Student: The target is a FeoA family protein from Bifidobacterium.

Target sequence: MTLRDCPRGVRVVVDDVDLDDRHRFRLREIGLARGVELRVIQRGVFGGRVIAFGDERIALDGGTARAVHVRLARDEAKRNDENGDRNEC

Starting minibinder: MKKFYLVYGEPEDGVQRFRLYDADKPEEELPRFYIVFNDSDSEKELFELLRLLLKDAGVDPKDVEIKKQ

Predicted structure:
């Protein structure tokens, strides 16, 4: 799935940036590259997206959002680390 | 009268950085920074992205004047 398809608030990891080398380099310079964990925090009517990662917020145009491929983060193990729960098993 | 200025400079490799100032005291308030990567030539798309960033920051876009440095 791409950032265009990504629901708001879901933690995802960048899997690939399907753009030419120039655009990919520009995105990498601002911190958006394969392996980065992020969330979509806003969805625009033209397909643009505002994403959050770390303390950063970045807005992307719709064309770029379609080119950034993501997968679900290892969310359950990290987000729902219920150590206190699975303990007694 | 506007409450905030959103100031930007020349694009750097397709990336634009925006600084948000309080219009009444721009010199005394540290700006907030936003990053926009917009590879489209659509002014409407750019303004929507800025609107979304401001909404996330809790700033009403109607209170903001966008200015070029």

Tutor: None of these binders has been made or tested, so all structures and outcomes are predictions.

Student: What do the binder changes L52H and K55S do? Leu52 rests on target Gln42 and Val50, while Lys55 grazes that glutamine.

Tutor: The variant ranks worse than the start. His52 keeps only Gln42, and Ser55 makes no lasting contact. Losing the hydrophobic contact with Val50 may be the cost.

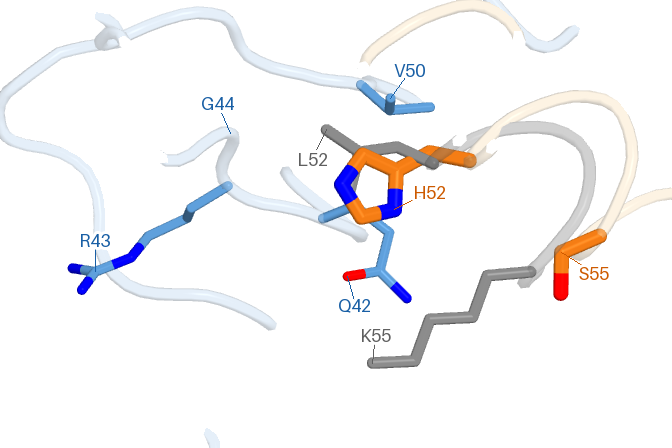
L52H and K55S near target Gln42 and Val50, with old side chains gray, new ones orange and target residues blue. Here and below, any dashes link polar atoms that lie close in one sampled model; the text counts only contacts that most of the models share.

Student: What about D39P with E48H? Asp39 hydrogen-bonds to target His23, and Glu48 lies against target Gly44, Val45 and Phe46, bonding to the valine's backbone.

Tutor: Predicted affinity falls. His48 preserves the glutamate's contacts, but Pro39 lets go of His23, making the proline the likelier cause.

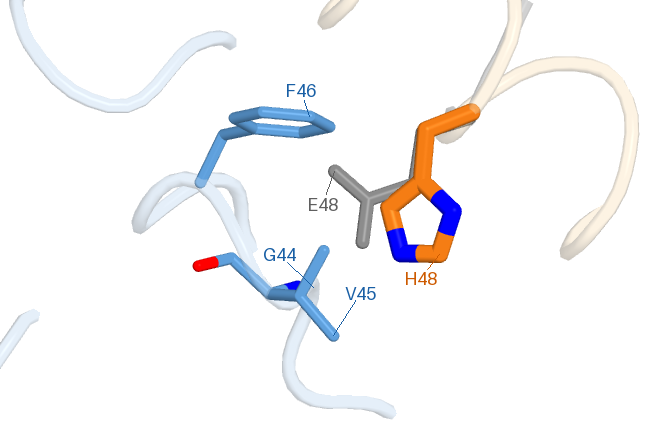
E48H beside target Gly44, Val45 and Phe46.

Student: And F33M with D41A? Neither old residue has a stable target contact.

Tutor: The modelled interface improves, and this becomes the running best. Ala41 meets target Asp61, Met33 brushes target Arg57, and binder Arg32 gains a backbone bond with target Asp55 and a salt bridge with Glu56. Removing a negative charge near Asp61 plausibly helps, though neither change is isolated.

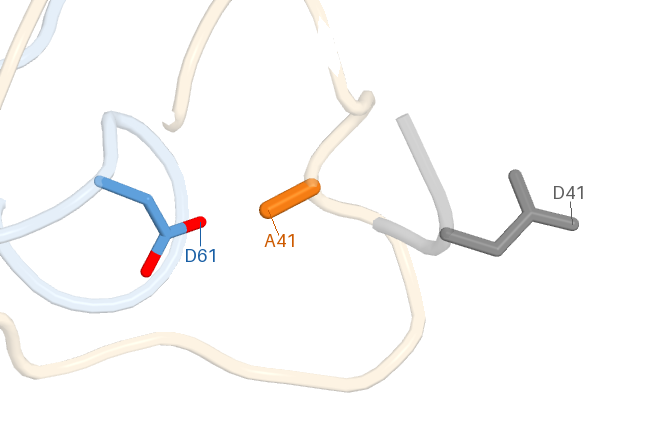
D41A near target Asp61, with the old binder overlaid on the new pose.

Student: How does N38L fare? Asn38 only skims target Asp61, Gly63 and Thr64.

Tutor: It ranks better and is kept. Leu38 contacts target His23 and Gly63, and its backbone bonds to Asp61. Leucine probably fits this surface more snugly.

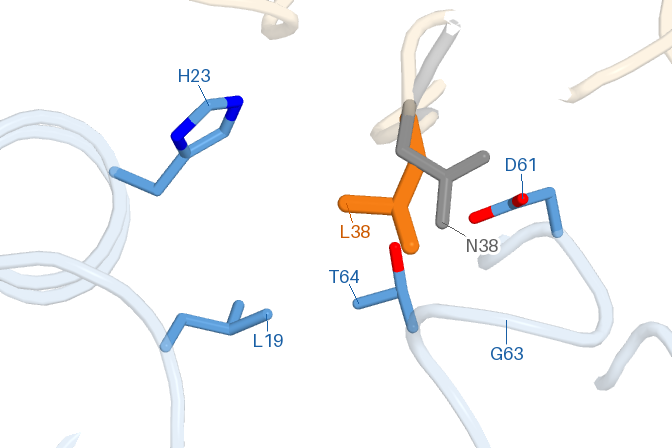
N38L among target His23, Asp61, Gly63 and Thr64.

Student: What if E48H comes with K68P? Glu48 still lies along target Gly44 to Phe46, and Lys68 is off the interface.

Tutor: Predicted affinity rises, and both carry forward. His48 keeps the same partners and Pro68 has none, so the contacts do not explain the gain.

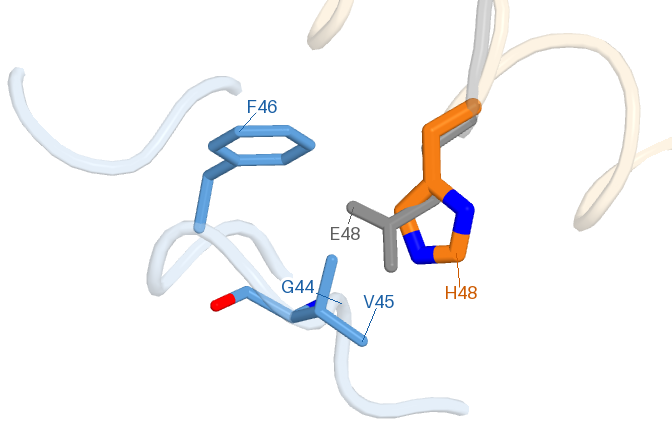
E48H against target Gly44, Val45 and Phe46.

Student: What of D13E, R32Q and E45N? Asp13 salt-bridges target Arg22 and Arg26, and Arg32 does so with target Glu56. Glu45 touches target Phe46 and Asp61 and bonds to the Gly62 backbone.

Tutor: The modelled interface deteriorates sharply. Gln32 retains its backbone pairing, but the Arg26 and Glu56 salt bridges vanish, and Asn45 keeps only Phe46. Any of these losses could contribute.

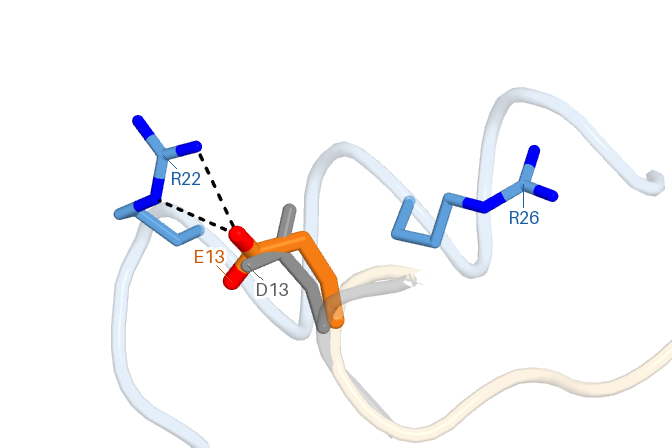
D13E beside target Arg22 and Arg26.

Student: And M33L with V36K? Met33 grazes target Arg57. Val36 nestles against target Leu27, Ile58 and Leu60, pairing its backbone with Ala59 and Asp61.

Tutor: This ranks far worse. The pose shifts: Leu33 leans on Arg57, while Lys36 reaches target Ile30 and Glu56 and pairs with Arg57 and Ala59. The hydrophobic patch probably cannot accommodate a charge.

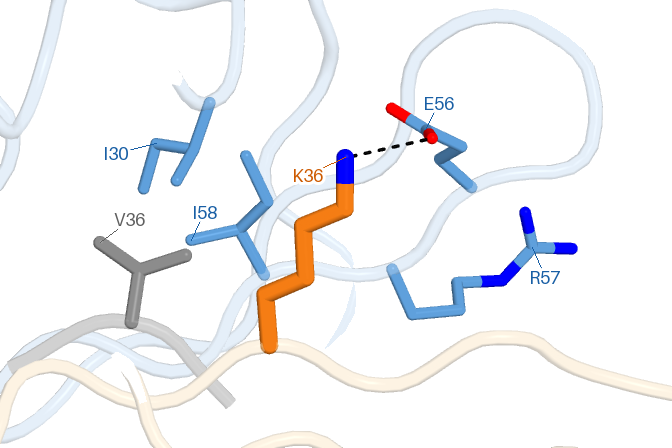
V36K near target Ile30, Glu56, Arg57 and Ile58, with the old binder overlaid on the new pose.

Student: How about I35F with L38K? Ile35 lightly touches target Ala59, and Leu38 sits on target Gly63 with its backbone bonded to Asp61.

Tutor: Predicted affinity falls steeply. Phe35 settles on Ala59 and Lys38 adds target Leu19 and Thr64, but binder Ala41 and Leu49 lose Asp61. The longer side chains may displace their neighbours.

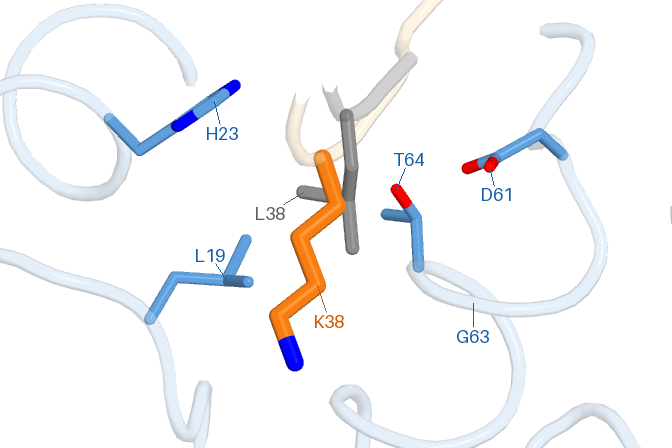
L38K among target Leu19, Asp61, Gly63 and Thr64.

Student: What does K25R do? Lys25 has no regular partner on the target.

Tutor: It is predicted to be harmless, but is not adopted. Arg25 keeps the charge and stays off the interface, which probably explains why.

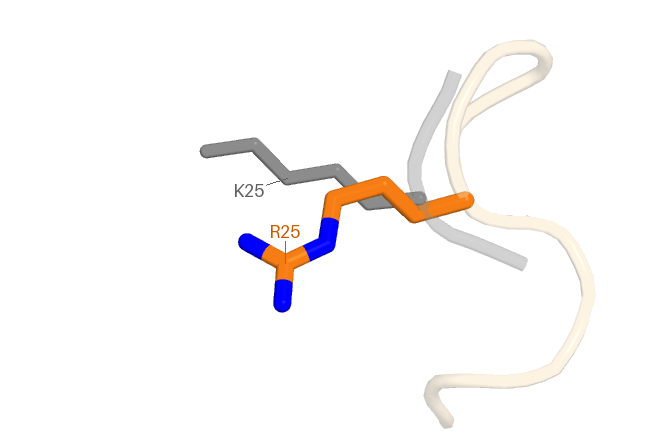
K25R, with no target residue near enough to draw.

Student: What about R32M, A41G and L49V? Arg32 holds the target's Asp55 to Arg57 stretch, Ala41 touches target Asp61, and Leu49 meets target Ala59 and Asp61.

Tutor: The variant ranks far worse. Met32 and Gly41 disengage, and Val49 reaches only Ala59. Binder Val36, Leu38 and His48 also lose contacts, suggesting a general loosening.

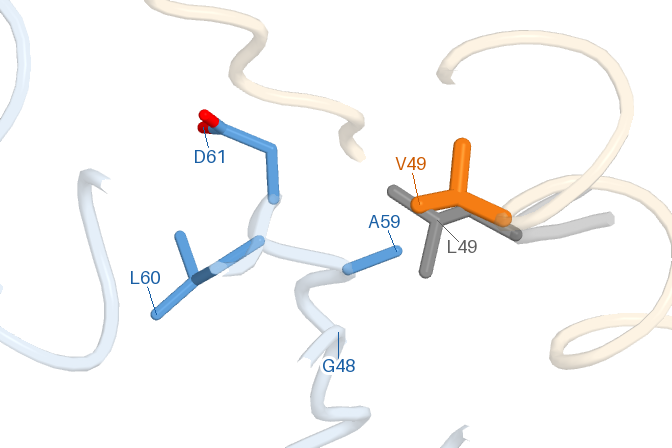
L49V near target Ala59, Leu60 and Asp61.

Student: And G9T, P31A and F37H? Gly9 has no target partner, Pro31 skims target Asp55 and Arg57, and Phe37 rests on target Asp61.

Tutor: Together they are predicted to be helpful, giving a new running best. His37 stays on Asp61, Thr9 and Ala31 make no lasting contact, and binder Arg32 loses target Asp55 and Glu56. These contacts offer no clear reason for the gain.

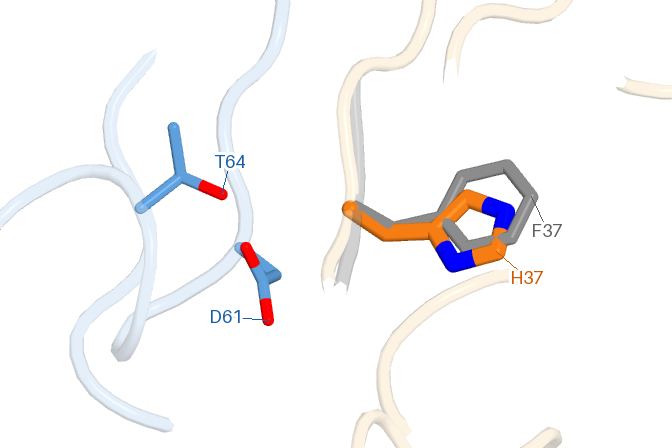
F37H beside target Asp61 and Thr64.

Student: How do M33E and L38E fare? Met33 brushes target Arg57, while Leu38 engages target Asp61 and Gly63.

Tutor: The modelled interface deteriorates. Glu33 remains peripheral. Glu38 gains a bond to the Gly63 backbone but puts its charge beside Asp61, where repulsion may outweigh that bond.

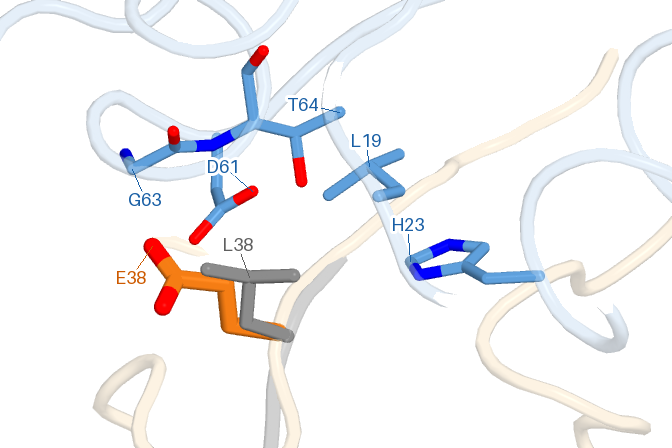
L38E near target Asp61 and Gly63.

Student: What of E12I, M33K and K55R? The old residues just graze target Arg26, Arg57 and Gln42, respectively.

Tutor: They are predicted to be very harmful together. Ile12 gains side-chain contact and a backbone bond with Arg26, and the other two stay marginal. However, binder Val36 loses target Ile58, and binder Asp56 loses target Ile41. Lys33 might repel Arg57, but the cause is unresolved.

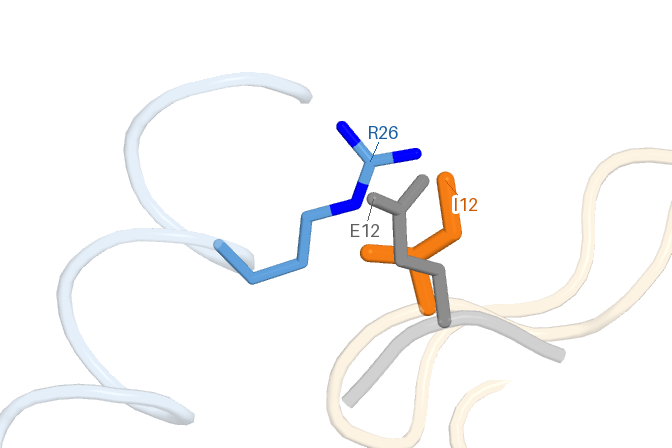
E12I beside target Arg26.

Student: And H37F with K55E? His37 lies on target Asp61, and Lys55 skims target Gln42.

Tutor: Predicted affinity holds about steady, and the running best stays. Phe37 keeps Asp61, Glu55 makes no stable contact, and binder Leu52 loses its backbone bond to Gln42. Either ring seems acceptable at position 37.

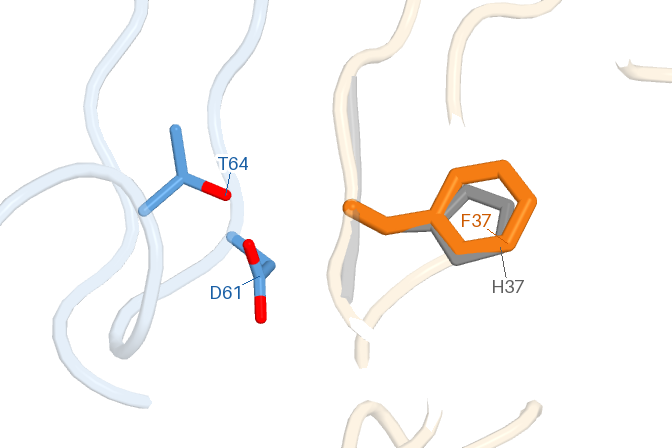
H37F beside target Asp61 and Thr64.

Student: What does L49S do? Leu49 covers target Ala59, Leu60 and Asp61.

Tutor: Predicted affinity falls sharply. Ser49 scarcely reaches Ala59, and neighbouring contacts rearrange. A small polar side chain probably leaves this part of the target strand poorly covered.

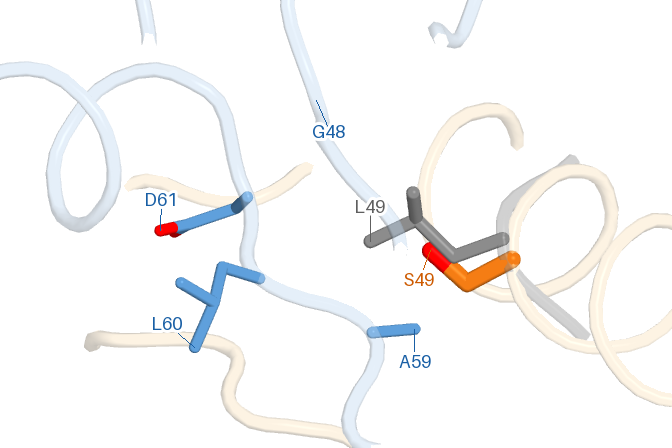
L49S near target Ala59, Leu60 and Asp61.

Student: How about E12D? Glu12 makes only glancing contact with target Arg26.

Tutor: It ranks about the same and is not kept. Asp12 forms a salt bridge with Arg26, but competition from water may leave little net benefit.

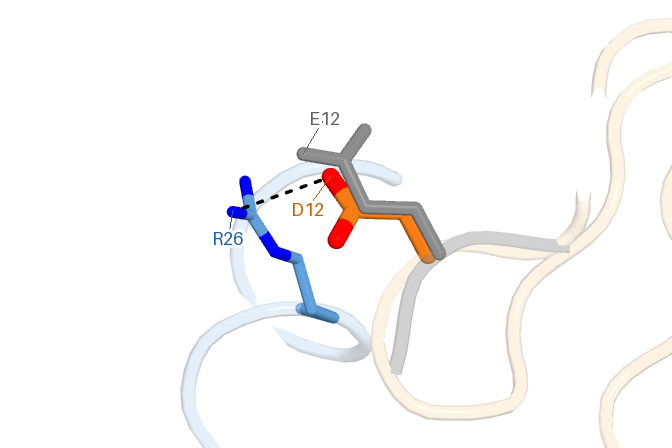
E12D beside target Arg26.

Student: And E45H? Glu45 touches target Phe46, sits close to the like-charged Asp61 and bonds to the Gly62 backbone.

Tutor: This is predicted to be harmful. His45 retains only Phe46. The glutamate's hydrogen bond appears to be worth more than relief from the repulsion.

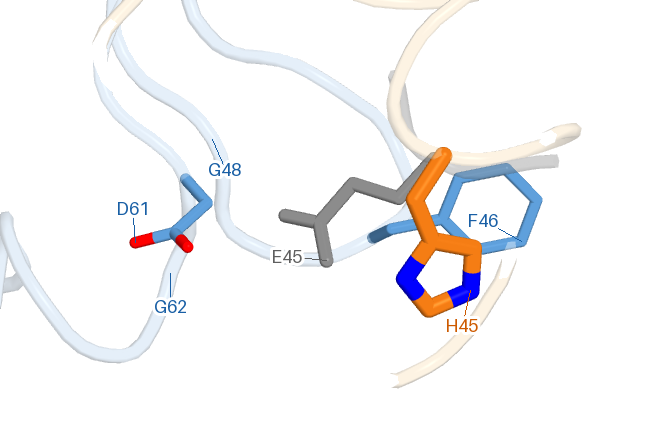
E45H among target Phe46, Asp61 and Gly62.

Student: What about E45R with D56S? Glu45 has those same partners, and Asp56 touches target Ile41 and salt-bridges Arg57.

Tutor: The pair ranks worse. Arg45 keeps only target Phe46, while Ser56 meets target Ile41 and Val50 without the salt bridge. Both lost polar links may matter.

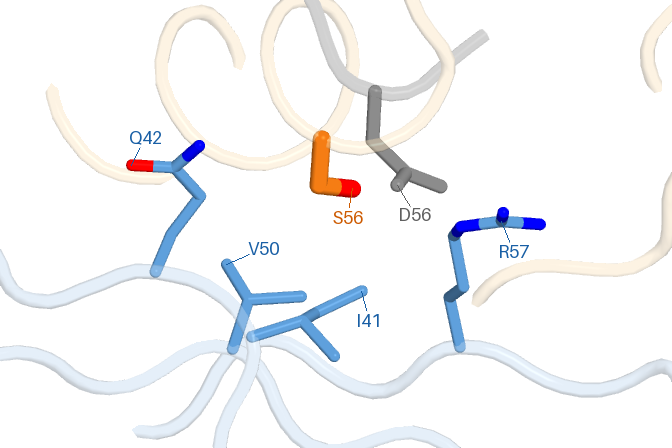
D56S among target Ile41, Val50 and Arg57.

Student: What does G14N do? Gly14 lightly brushes target His23.

Tutor: Predicted affinity is essentially unchanged, so the running best stands. Asn14 hydrogen-bonds to His23, perhaps merely replacing bonds to water.

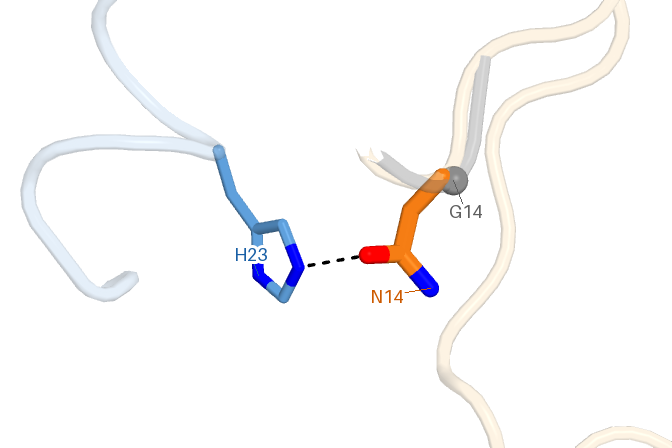
G14N beside target His23.

Student: Which design is best overall?

Tutor: The one carrying G9T, P31A, F33M, F37H, N38L, D41A, E48H and K68P. It ranks far better than the start, and its interface is predicted with confidence.

Final sequence: MKKFYLVYTEPEDGVQRFRLYDADKPEEELARMYIVHLDSASEKELFHLLRLLLKDAGVDPKDVEIKPQ

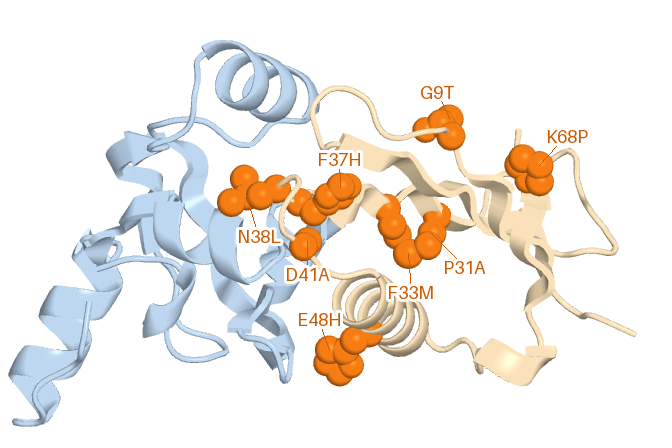
The final complex, with the target pale blue, the binder pale orange and side chains that differ from the start as orange spheres.

Student: What does this target want from a binder?

Tutor: The predictions favor a binder strand whose backbone pairs with target Arg57, Ala59 and Asp61, with hydrophobic side chains over target Leu27, Ile30, Ile58 and Leu60. Binder Tyr34 and Val36 fill this role, taking over from Ile35 and Phe37 in the start. Near target Asp61, the preferred designs carry uncharged Leu38 and Ala41.

On the binder helix, they favor leucine at 49 over target Ala59 and Leu60, and at 52 against target Val50. Binder His48 lies along target Gly44 to Phe46, Glu45 bonds to target Gly62, and Asp56 pairs with target Arg57. From a loop, binder Asp13 pairs with target Arg22 and Arg26.

They argue against shrinking binder Leu49 or replacing Glu45 and, less certainly because those changes come in combinations, against charges at positions 36 and 38. Extra polar contacts from binder positions 12 and 14 bring no predicted gain.